# Designing a minibinder for a primase/polymerase domain

A phenylalanine projects from a helix of the target, with a tryptophan and the start of the chain nearby. Neighbouring loops add nonpolar side chains and several arginines to the site. The target is the N-terminal domain of a bifunctional DNA primase/polymerase, and the design is an 80-residue minibinder that meets it with a helix and adjoining strands.

Target sequence: MTDRDRWVVHRADKAPRQLNGSFASSIDSATWSSFADASAVAAVNPVGLGFVLNGDGIACVDLDHCLVDGVLEPWAESLLASVPRTFVEVSPSGTGLHVWGLGVVGAGRRRGNVEMYDRGRYITVTGRVWDSAPRRLLNIQSFIDDVVRGFDRVDSAQIVA

Starting binder: QSYKIIIDYKNGERKIVEVRDDDSLVQLDENGNPIPMSDAVQPLVILFLMDFDAEGPSSDDEDVLFRREFPNMTIRAYRQ

This is the structural model for those sequences.
């Protein structure tokens, strides 16, 4: 990740920004910076880091509102039961999780508090390791596929019932 | 295994983070005292350690287990 020139910063509003403070675009590489330059700006300004997904095989599954007082909600516990030992971090708010890994999502997907992307999106990077998760990106394609199947089952149940 | 991570910025600033045996991170001041972890430093150290875990120790320096050199900063891992 550090060898990719796809870094942006963000303020409290979480909107992606260039190092000069202008808005960044998750699809315009002219608005992105190196890891070293973004890190240096964040060292002296009250901003966090973000990483842009561009389809090179790095994917993120974002579980929003899955932690209450640091405790994993039952729905998220069930979803994460099949996740391989890959990098997982706590979101900036302290209430969400980012599951990072290698895989293909294609078009971004969202159902309720679960979102998945492999391109066309930036994701905040906190380094707040969740539950002793290892510091490595594993293949998470089976997990991505399981989440998608879960989306399809809920949709079918709602339609048929 | 504990490590000391030292980040040296080109502008002369230095950040120090101890990686404890339980993999928790503690940022230190210049005197070795714990200070609040910076939101900018924490992801930097974790991403550096991801590279270190993947590549293994460097043998170029007896005190430095792993390093990354960028145009505006250098990050080094020291065993404690």
């Amino acid at each position: 990740m550090t060898d990719r020139d796809r870094w942006v910063v963000h303020r409290a509003d979480k909107a992606p920004r260039q190092l000069n403070g202008s808005f960044a675009s998750s699809i315009d590489s002219a608005t992105w910076s190196s890891f070293a330059d973004a890190s240096a700006v964040a060292a002296v300004n009250p901003v966090g880091l973000g990483f842009v997904l561009n389809g090179d095989g790095i994917a993120c599954v974002d579980l929003d509102h899955c932690l209450v007082d640091g405790v994993l909600e039952p729905w998220a516990e069930s979803l994460l039961a099949s996740v391989p030992r890959t990098f997982v971090e706590v979101s900036p708010s302290g209430t969400g999780l980012h599951v990072w890994g290698l895989g293909v999502v294609g078009a971004g997907r969202r159902r309720g508090n679960v979102e998945m992307y492999d391109r066309g999106r930036y994701i905040t990077v906190t380094g707040r390791v969740w539950d002793s998760a290892p510091r490595r990106l594993l293949n998470i394609q089976s997990f991505i596929d399981d989440v998608v199947r879960g989306f399809d089952r809920v949709d079918s149940a709602q339609i048929v019932a | 295994q504990s490590y000391k991570i030292i980040i040296d910025y080109k502008n002369g600033e230095r950040k120090i983070v101890e990686v404890r045996d339980d993999d928790s991170l503690v940022q230190l001041d210049e005197n070795g005292n714990p200070i609040p972890m910076s939101d900018a430093v924490q992801p930097l150290v974790i991403l550096f350690l991801m590279d270190f875990d993947a590549e293994g120790p460097s043998s170029d320096d007896e005190d430095v287990l792993f390093r990354r050199e960028f145009p505006n900063m250098t990050i080094r891992a020291y065993r404690q």

All structures and outcomes here come from computer prediction, and none has been checked by experiment. Each round applies several changes to the running best binder, initially the starting design, so the effect of any single change can only be inferred.

## The binder helix and its neighbouring strands

Round 1. What do L47D, D53E and F70V do to the starting design?

Result: Computed binding goes down sharply. Binder Leu47 had rested against target Met1, Trp7 and Phe35, and binder Phe70 against target Phe35 and Ala36. The variant cannot be placed reliably. Putting a charge on this nonpolar patch while removing a neighbouring ring is a likely cause.

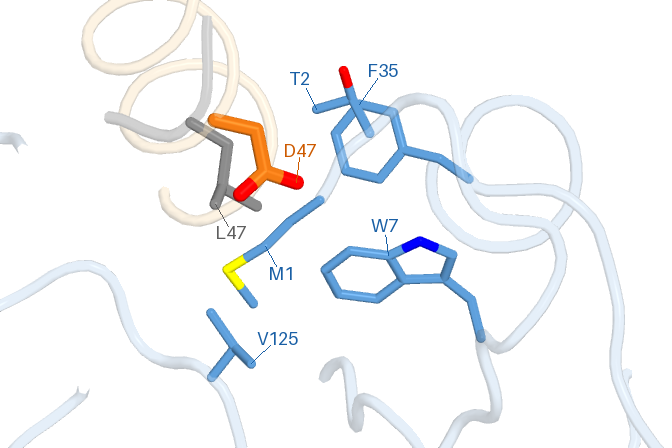
L47D overlaid on the earlier pose, with the old side chain gray, the new one orange, and target residues including Met1, Trp7 and Phe35 blue. In every panel, a dashed line is a polar contact in that particular model; some don't hold up in repeat predictions, and the text doesn't count them.

Round 2. How does the design fare with L47M and N72D?

Result: Computed binding goes down. Binder Met47 keeps leucine's partners and also reaches target Thr2 and Phe87. Binder Asn72, however, had hydrogen-bonded to target Asp37 and the Ala36 backbone. Aspartate loses those bonds and sits close to that same Asp37, so charge repulsion may contribute.

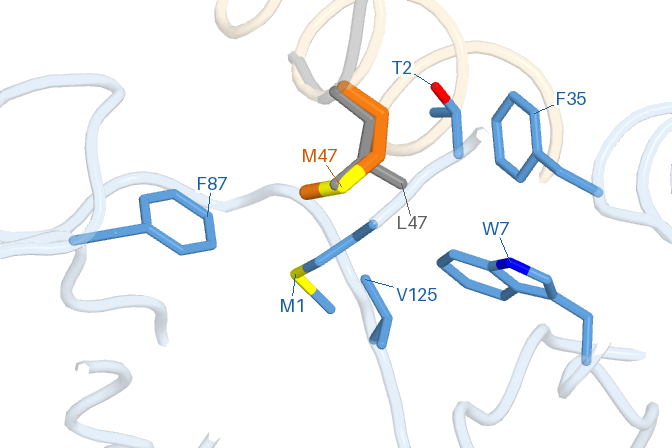
L47M among target Met1, Thr2, Trp7, Phe35 and Phe87.

Round 3. What follows from P43A, D53E and R68K?

Result: Computed binding goes up, and all three changes enter the running best. Binder Ala43 stays against target Val125 and Thr126 but gives up proline's contact with target Leu49. Binder Glu53 preserves the salt bridge to target Arg135, while binder Lys68 grazes target Thr2. The contacts offer no clear explanation, though alanine generally suits a helix better than proline.

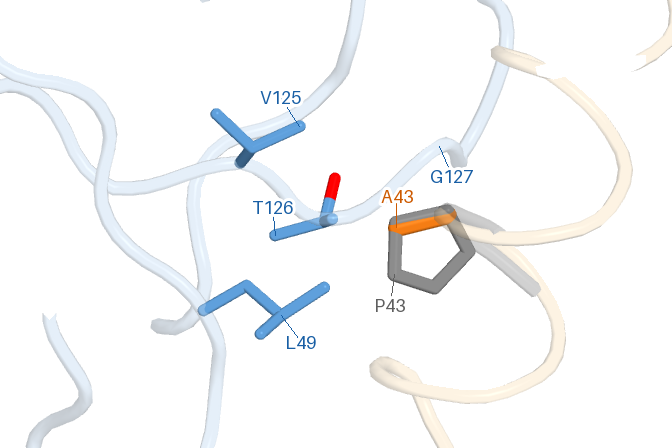
P43A beside target Leu49, Val125 and Thr126.

Round 4. What happens with K15M, A43N and K68N?

Result: Computed binding goes far down, and no dependable complex emerges. The binder's two lysines had only brushed the target, whereas its Ala43 sat directly on target Val125 and Thr126. Asparagine may be too large and polar for that spot.

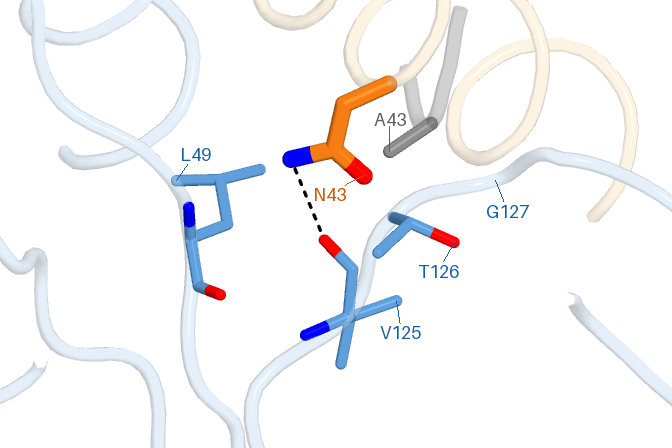
A43N with target Leu49, Val125, Thr126 and Gly127.

## Around the target's arginine-bearing loops

Round 5. What is the effect of L47W, M50R and E53L?

Result: Computed binding drops steeply, leaving the binder's placement uncertain. Tryptophan may crowd the space that binder Leu47 filled. Binder Met50 had lain against target Phe87, Arg135, Arg136 and Leu137, where another positive charge is probably unwelcome. Leucine also cannot make the salt bridge from binder Glu53 to target Arg135.

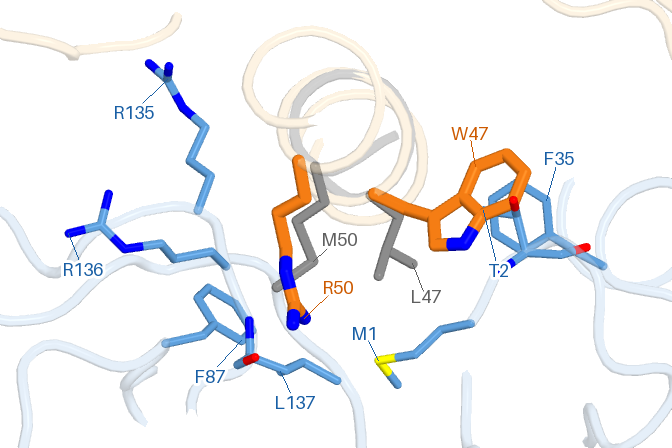
L47W and M50R superimposed on the earlier pose, near target Phe35, Phe87, Arg135 and Arg136.

Round 6. Where do Q42R and F70W lead?

Result: Computed binding goes up, and both changes are carried forward. Binder Arg42 lies along target Gly127 and Arg128, without glutamine's backbone hydrogen bond. Binder Trp70 still covers target Phe35 and Ala36, perhaps more fully with its broader ring. Elsewhere, binder Tyr9 and Lys15 gain contacts with the target helix, so the source of the improvement is unclear.

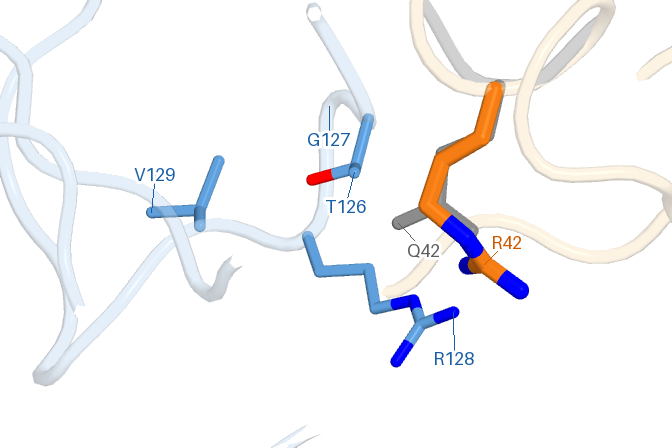
Q42R alongside target Gly127 and Arg128.

Round 7. What comes of E13I, D23G, A40G and L44I?

Result: This combination sends computed binding down. Binder Ile13 gains a contact with target Val44, and binder Ile44 keeps leucine's partners, target Phe35 and Ser39. D23G removes a salt bridge to target Arg135. Glycine at binder position 40 may loosen the helix, which would fit binder Asp39 and Ala43 losing touch with target Thr126.

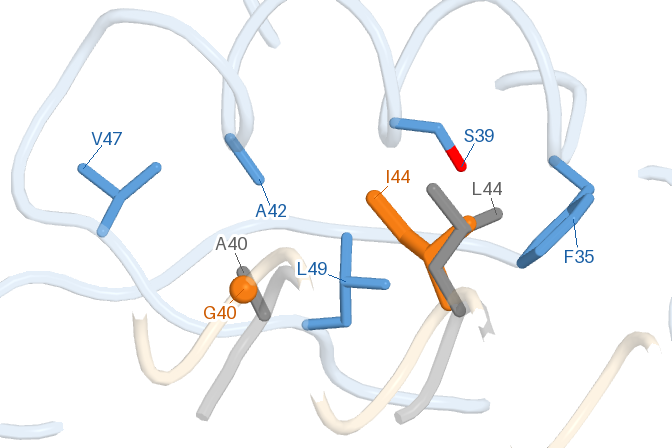
L44I and A40G facing target Phe35, Ser39, Ala42, Val47 and Leu49.

Round 8. How do D39N, I46Y, L49R and N72W affect the design?

Result: Computed binding goes down heavily, with no trustworthy arrangement of the chains. Binder Asp39 had paired with target Arg128, and asparagine lacks the charge to do so. Tyrosine may overfill the place of binder Ile46 between target Phe87, Gly127 and Val129. Binder Arg49 could repel target Arg135, and N72W removes the amide that bonded to target Asp37.

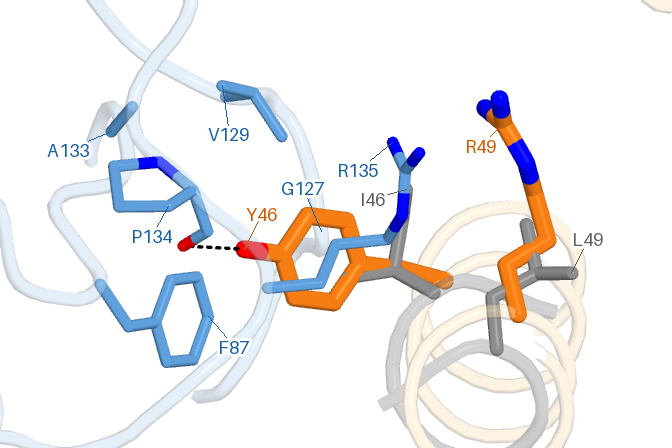
I46Y and L49R near target Phe87, Val129 and Arg135.

Round 9. What about Y9F, D23G, L44I and M50I?

Result: Computed binding goes up, making this variant the running best. Binder Phe9 adds target Ser39 to tyrosine's partners, target Ala40 and Ala43. Binder Ile50 keeps target Phe87 and Arg135 but releases Arg136 and Leu137. Next to it, binder Asp51 gains hydrogen bonds to the backbone of target Met1 and Thr2, a possible source of the gain.

D23G and L44I also appeared in round 7. Their success in different company suggests that the salt bridge from binder Asp23 is dispensable, and that E13I or A40G contributed to the earlier loss.

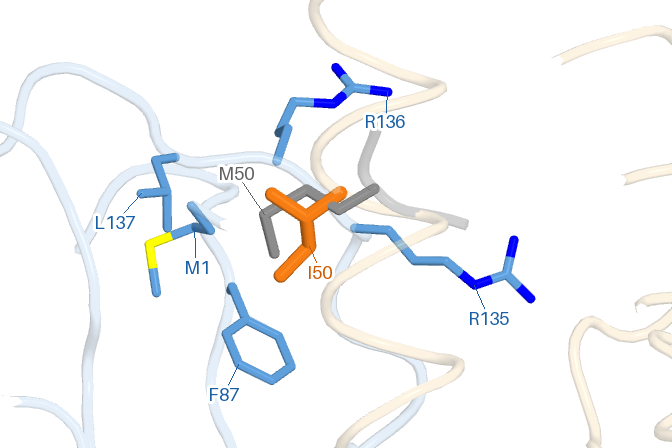
M50I with target Phe87, Arg135, Arg136 and Leu137.

Round 10. What if R42Q, I44L and E53D restore three starting residues?

Result: Computed binding moves down. Binder Gln42 recovers its hydrogen bond to target Gly127, binder Leu44 keeps the same partners, and binder Asp53 retains the salt bridge that glutamate now makes with target Arg136. The cost may be indirect, since binder Asp51 loses its bonds to the target backbone and binder Phe9 leaves target Ser39.

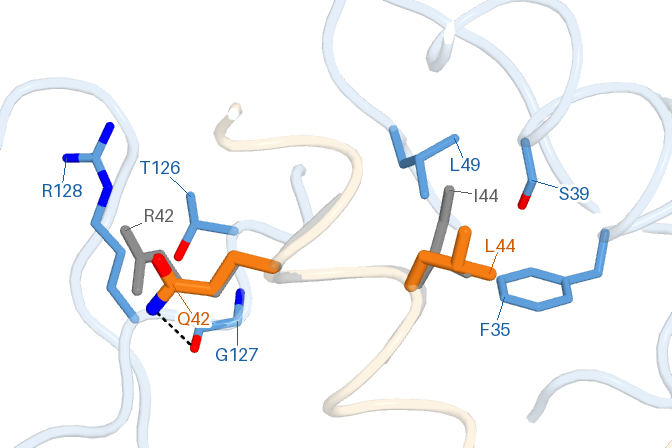
R42Q and I44L opposite target Gly127, Arg128, Phe35 and Ser39.

## The target helix and the nonpolar patches

Round 11. How does the design respond to F9T, W70Y and M73E?

Result: Computed binding falls a long way. Binder Thr9 has no lasting contact where phenylalanine lay along the target helix. Binder Glu73 hydrogen-bonds to target Ser39 but abandons methionine's packing against target Phe35 and Ala36. Binder Tyr70 keeps tryptophan's partners and adds a hydrogen bond to target Thr2. The new polar bonds apparently cannot replace the lost nonpolar cover.

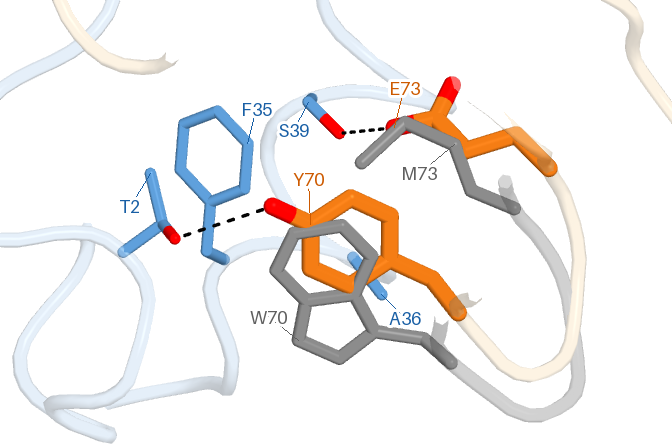
W70Y and M73E beside target Thr2, Phe35, Ala36 and Ser39.

Round 12. What do K15I, I46D and E55K bring?

Result: They bring computed binding down. Binder Asp46 forms a salt bridge with target Arg135, and binder Lys55 turns a like-charge encounter with target Asp3 into another. However, isoleucine's contact with target Val129 disappears, as do the bonds from binder Asp51 to the target backbone. Stripping water from a carboxylate beside target Phe87 may cost more than the salt bridges repay.

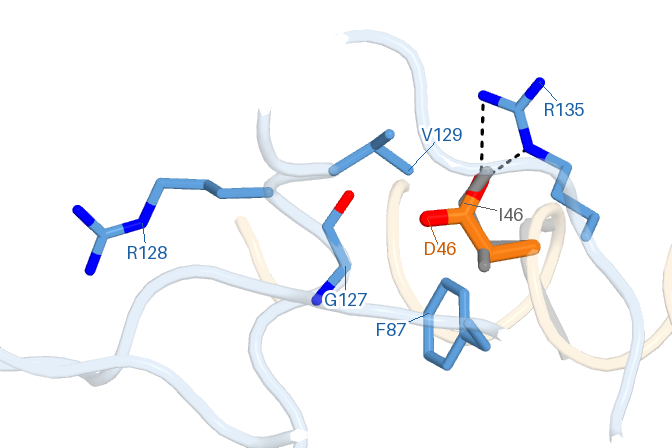
I46D among target Phe87, Gly127, Val129 and Arg135.

Round 13. What is the outcome of D39M, L47K and I50Q?

Result: Computed binding goes down sharply, and the binder finds no convincing position. D39M removes the charge that paired with target Arg128. Binder Lys47 would bring a charge to target Met1, Trp7, Phe35 and Val125, and binder Gln50 a polar amide to target Phe87. Each is a plausible mismatch.

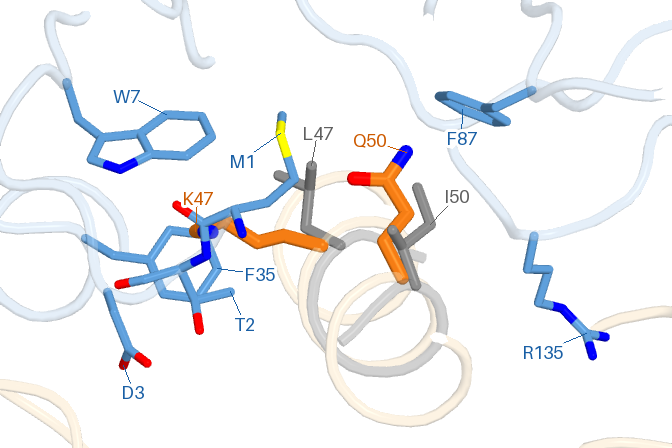
L47K and I50Q laid over the earlier pose, with target Met1, Trp7, Phe35, Phe87 and Arg135.

Round 14. How do R42V, A43M, L47G and I75V play out?

Result: Computed binding goes far down, with the complex too uncertain to read. Glycine strips away the side chain that binder Leu47 set against target Trp7 and Phe35, and tends to weaken helices. Methionine probably needs more room than binder Ala43 had beside target Val125 and Thr126. The two valines may also contribute.

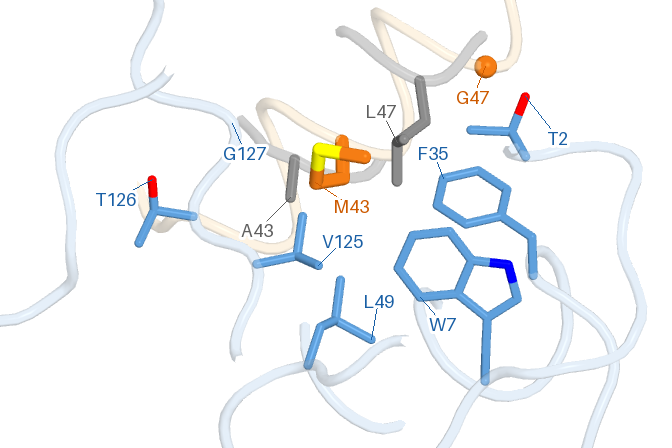
A43M and L47G near target Trp7, Phe35, Val125 and Thr126.

## The target's N-terminus and the surrounding surface

Round 15. What happens after L47V, D51N and N72M?

Result: There is a large drop in computed binding. The shorter binder Val47 still meets target Trp7 and Phe35 but no longer reaches target Met1 or Val125. Binder Asn51 loses the hydrogen bond to the target Thr2 backbone, and binder Met72 the one to target Asp37. The salt bridge between binder Glu53 and target Arg136 also goes, so several losses probably add together.

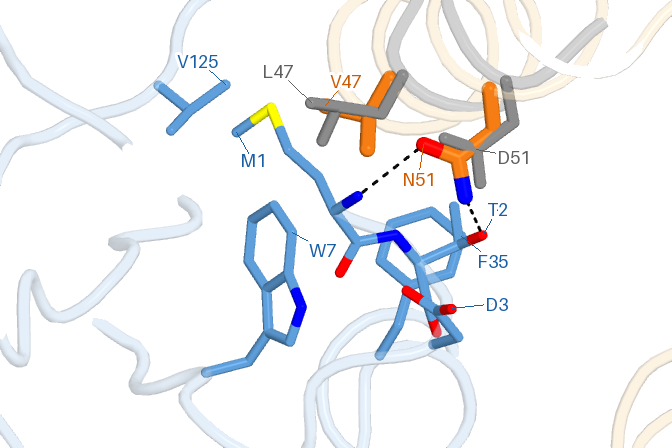
L47V and D51N with target Met1, Thr2, Trp7, Phe35 and Val125.

Round 16. Where do K15L, G23Q, D51Q and K68T take the design?

Result: Computed binding goes down steeply. Binder Asp51 had held target Met1 and Thr2 through hydrogen bonds, whereas the longer, neutral glutamine only skims the threonine. K68T removes the salt bridge that lysine now makes with target Asp3. New hydrogen bonds from binder Gln23 to target Arg135 seem unable to offset this looser hold on the N-terminus.

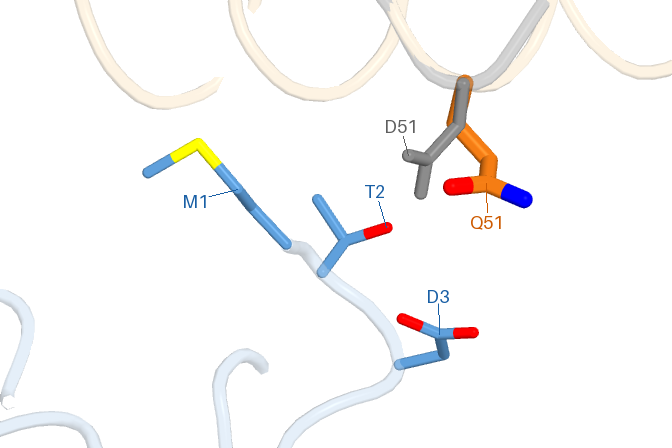
D51Q next to target Met1, Thr2 and Asp3.

Round 17. What follows from F9Y, A40E, E53D and W70F?

Result: Computed binding goes down. Binder Tyr9 lacks phenylalanine's contact with target Ser39, and binder Glu40 brings a charge beside target Ala42 and Ala43. Binder Asp53 still pairs with target Arg136 but leaves Arg135, while binder Phe70 meets the same partners with a smaller ring. These modest shifts point to no single cause.

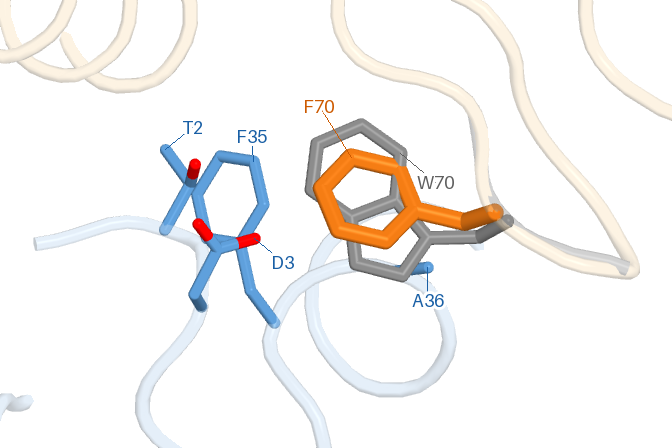
W70F beside target Thr2, Phe35 and Ala36.

Round 18. What is the effect of A43S, K68R and N72H?

Result: The changes push computed binding down. Binder Ser43 exchanges alanine's packing for hydrogen bonds to the backbone of target Val125 and Thr126, which may not repay the burial of a hydroxyl. Binder Arg68 trades the salt bridge with target Asp3 for a hydrogen bond to target Thr2. Binder His72 still bonds to target Asp37, but binder Ile46 slips off target Val129.

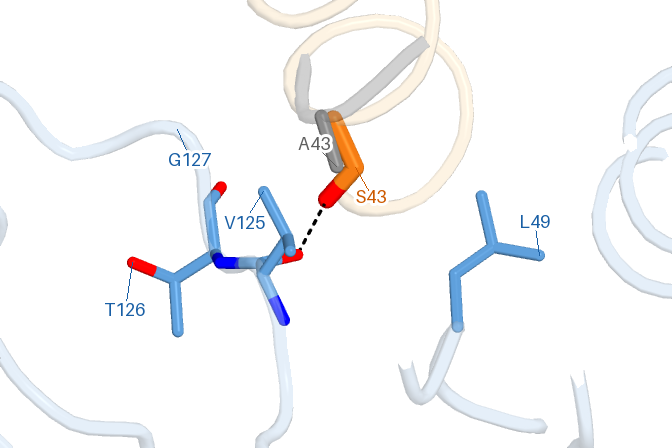
A43S facing target Val125, Thr126 and Gly127.

## The whole interface

The best design overall comes from round 9. It carries Y9F, D23G, Q42R, P43A, L44I, M50I, D53E, R68K and F70W. Its computed binding is far above that of the starting design, and its interface is predicted with confidence.

Final binder: QSYKIIIDFKNGERKIVEVRDDGSLVQLDENGNPIPMSDAVRAIVILFLIDFEAEGPSSDDEDVLFRKEWPNMTIRAYRQ

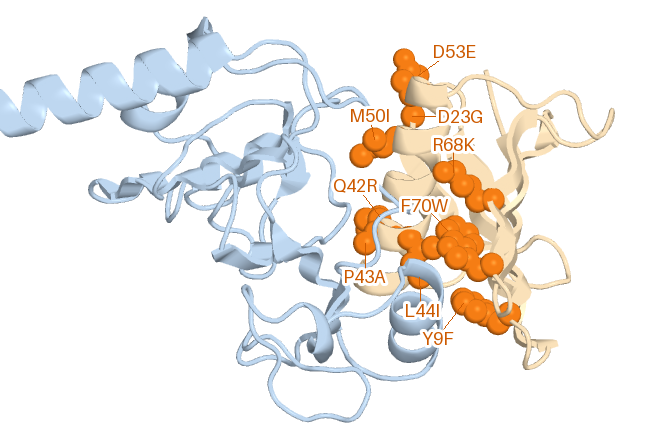
The final complex, with the target pale blue, the binder pale orange and the side chains that differ from the start as orange spheres.

The predictions favor a binder helix with a closely fitted nonpolar face. That means Leu47 against target Trp7 and Phe35, a small Ala43 against target Val125 and Thr126, and Ile46 and Ile50 around target Phe87. Every variant that replaces binder Leu47 has lower computed binding, although other changes always accompany it. On the binder's strands, large nonpolar residues such as Phe9, Trp70 and Met73 are favored as cover for the target helix.

Around this core, the predictions favor well-matched polar groups. Binder Asp51 holds target Met1 and Thr2, and binder Asn72 bonds to target Asp37. Binder Asp39, Glu53 and Lys68 pair with target Arg128, Arg136 and Asp3, respectively.

The predictions argue against charged or polar residues at binder positions 46, 47 and 50, bulky or polar ones at 43, and an acid at 72. They also disfavor giving up well-fitted nonpolar packing to gain a hydrogen bond or salt bridge.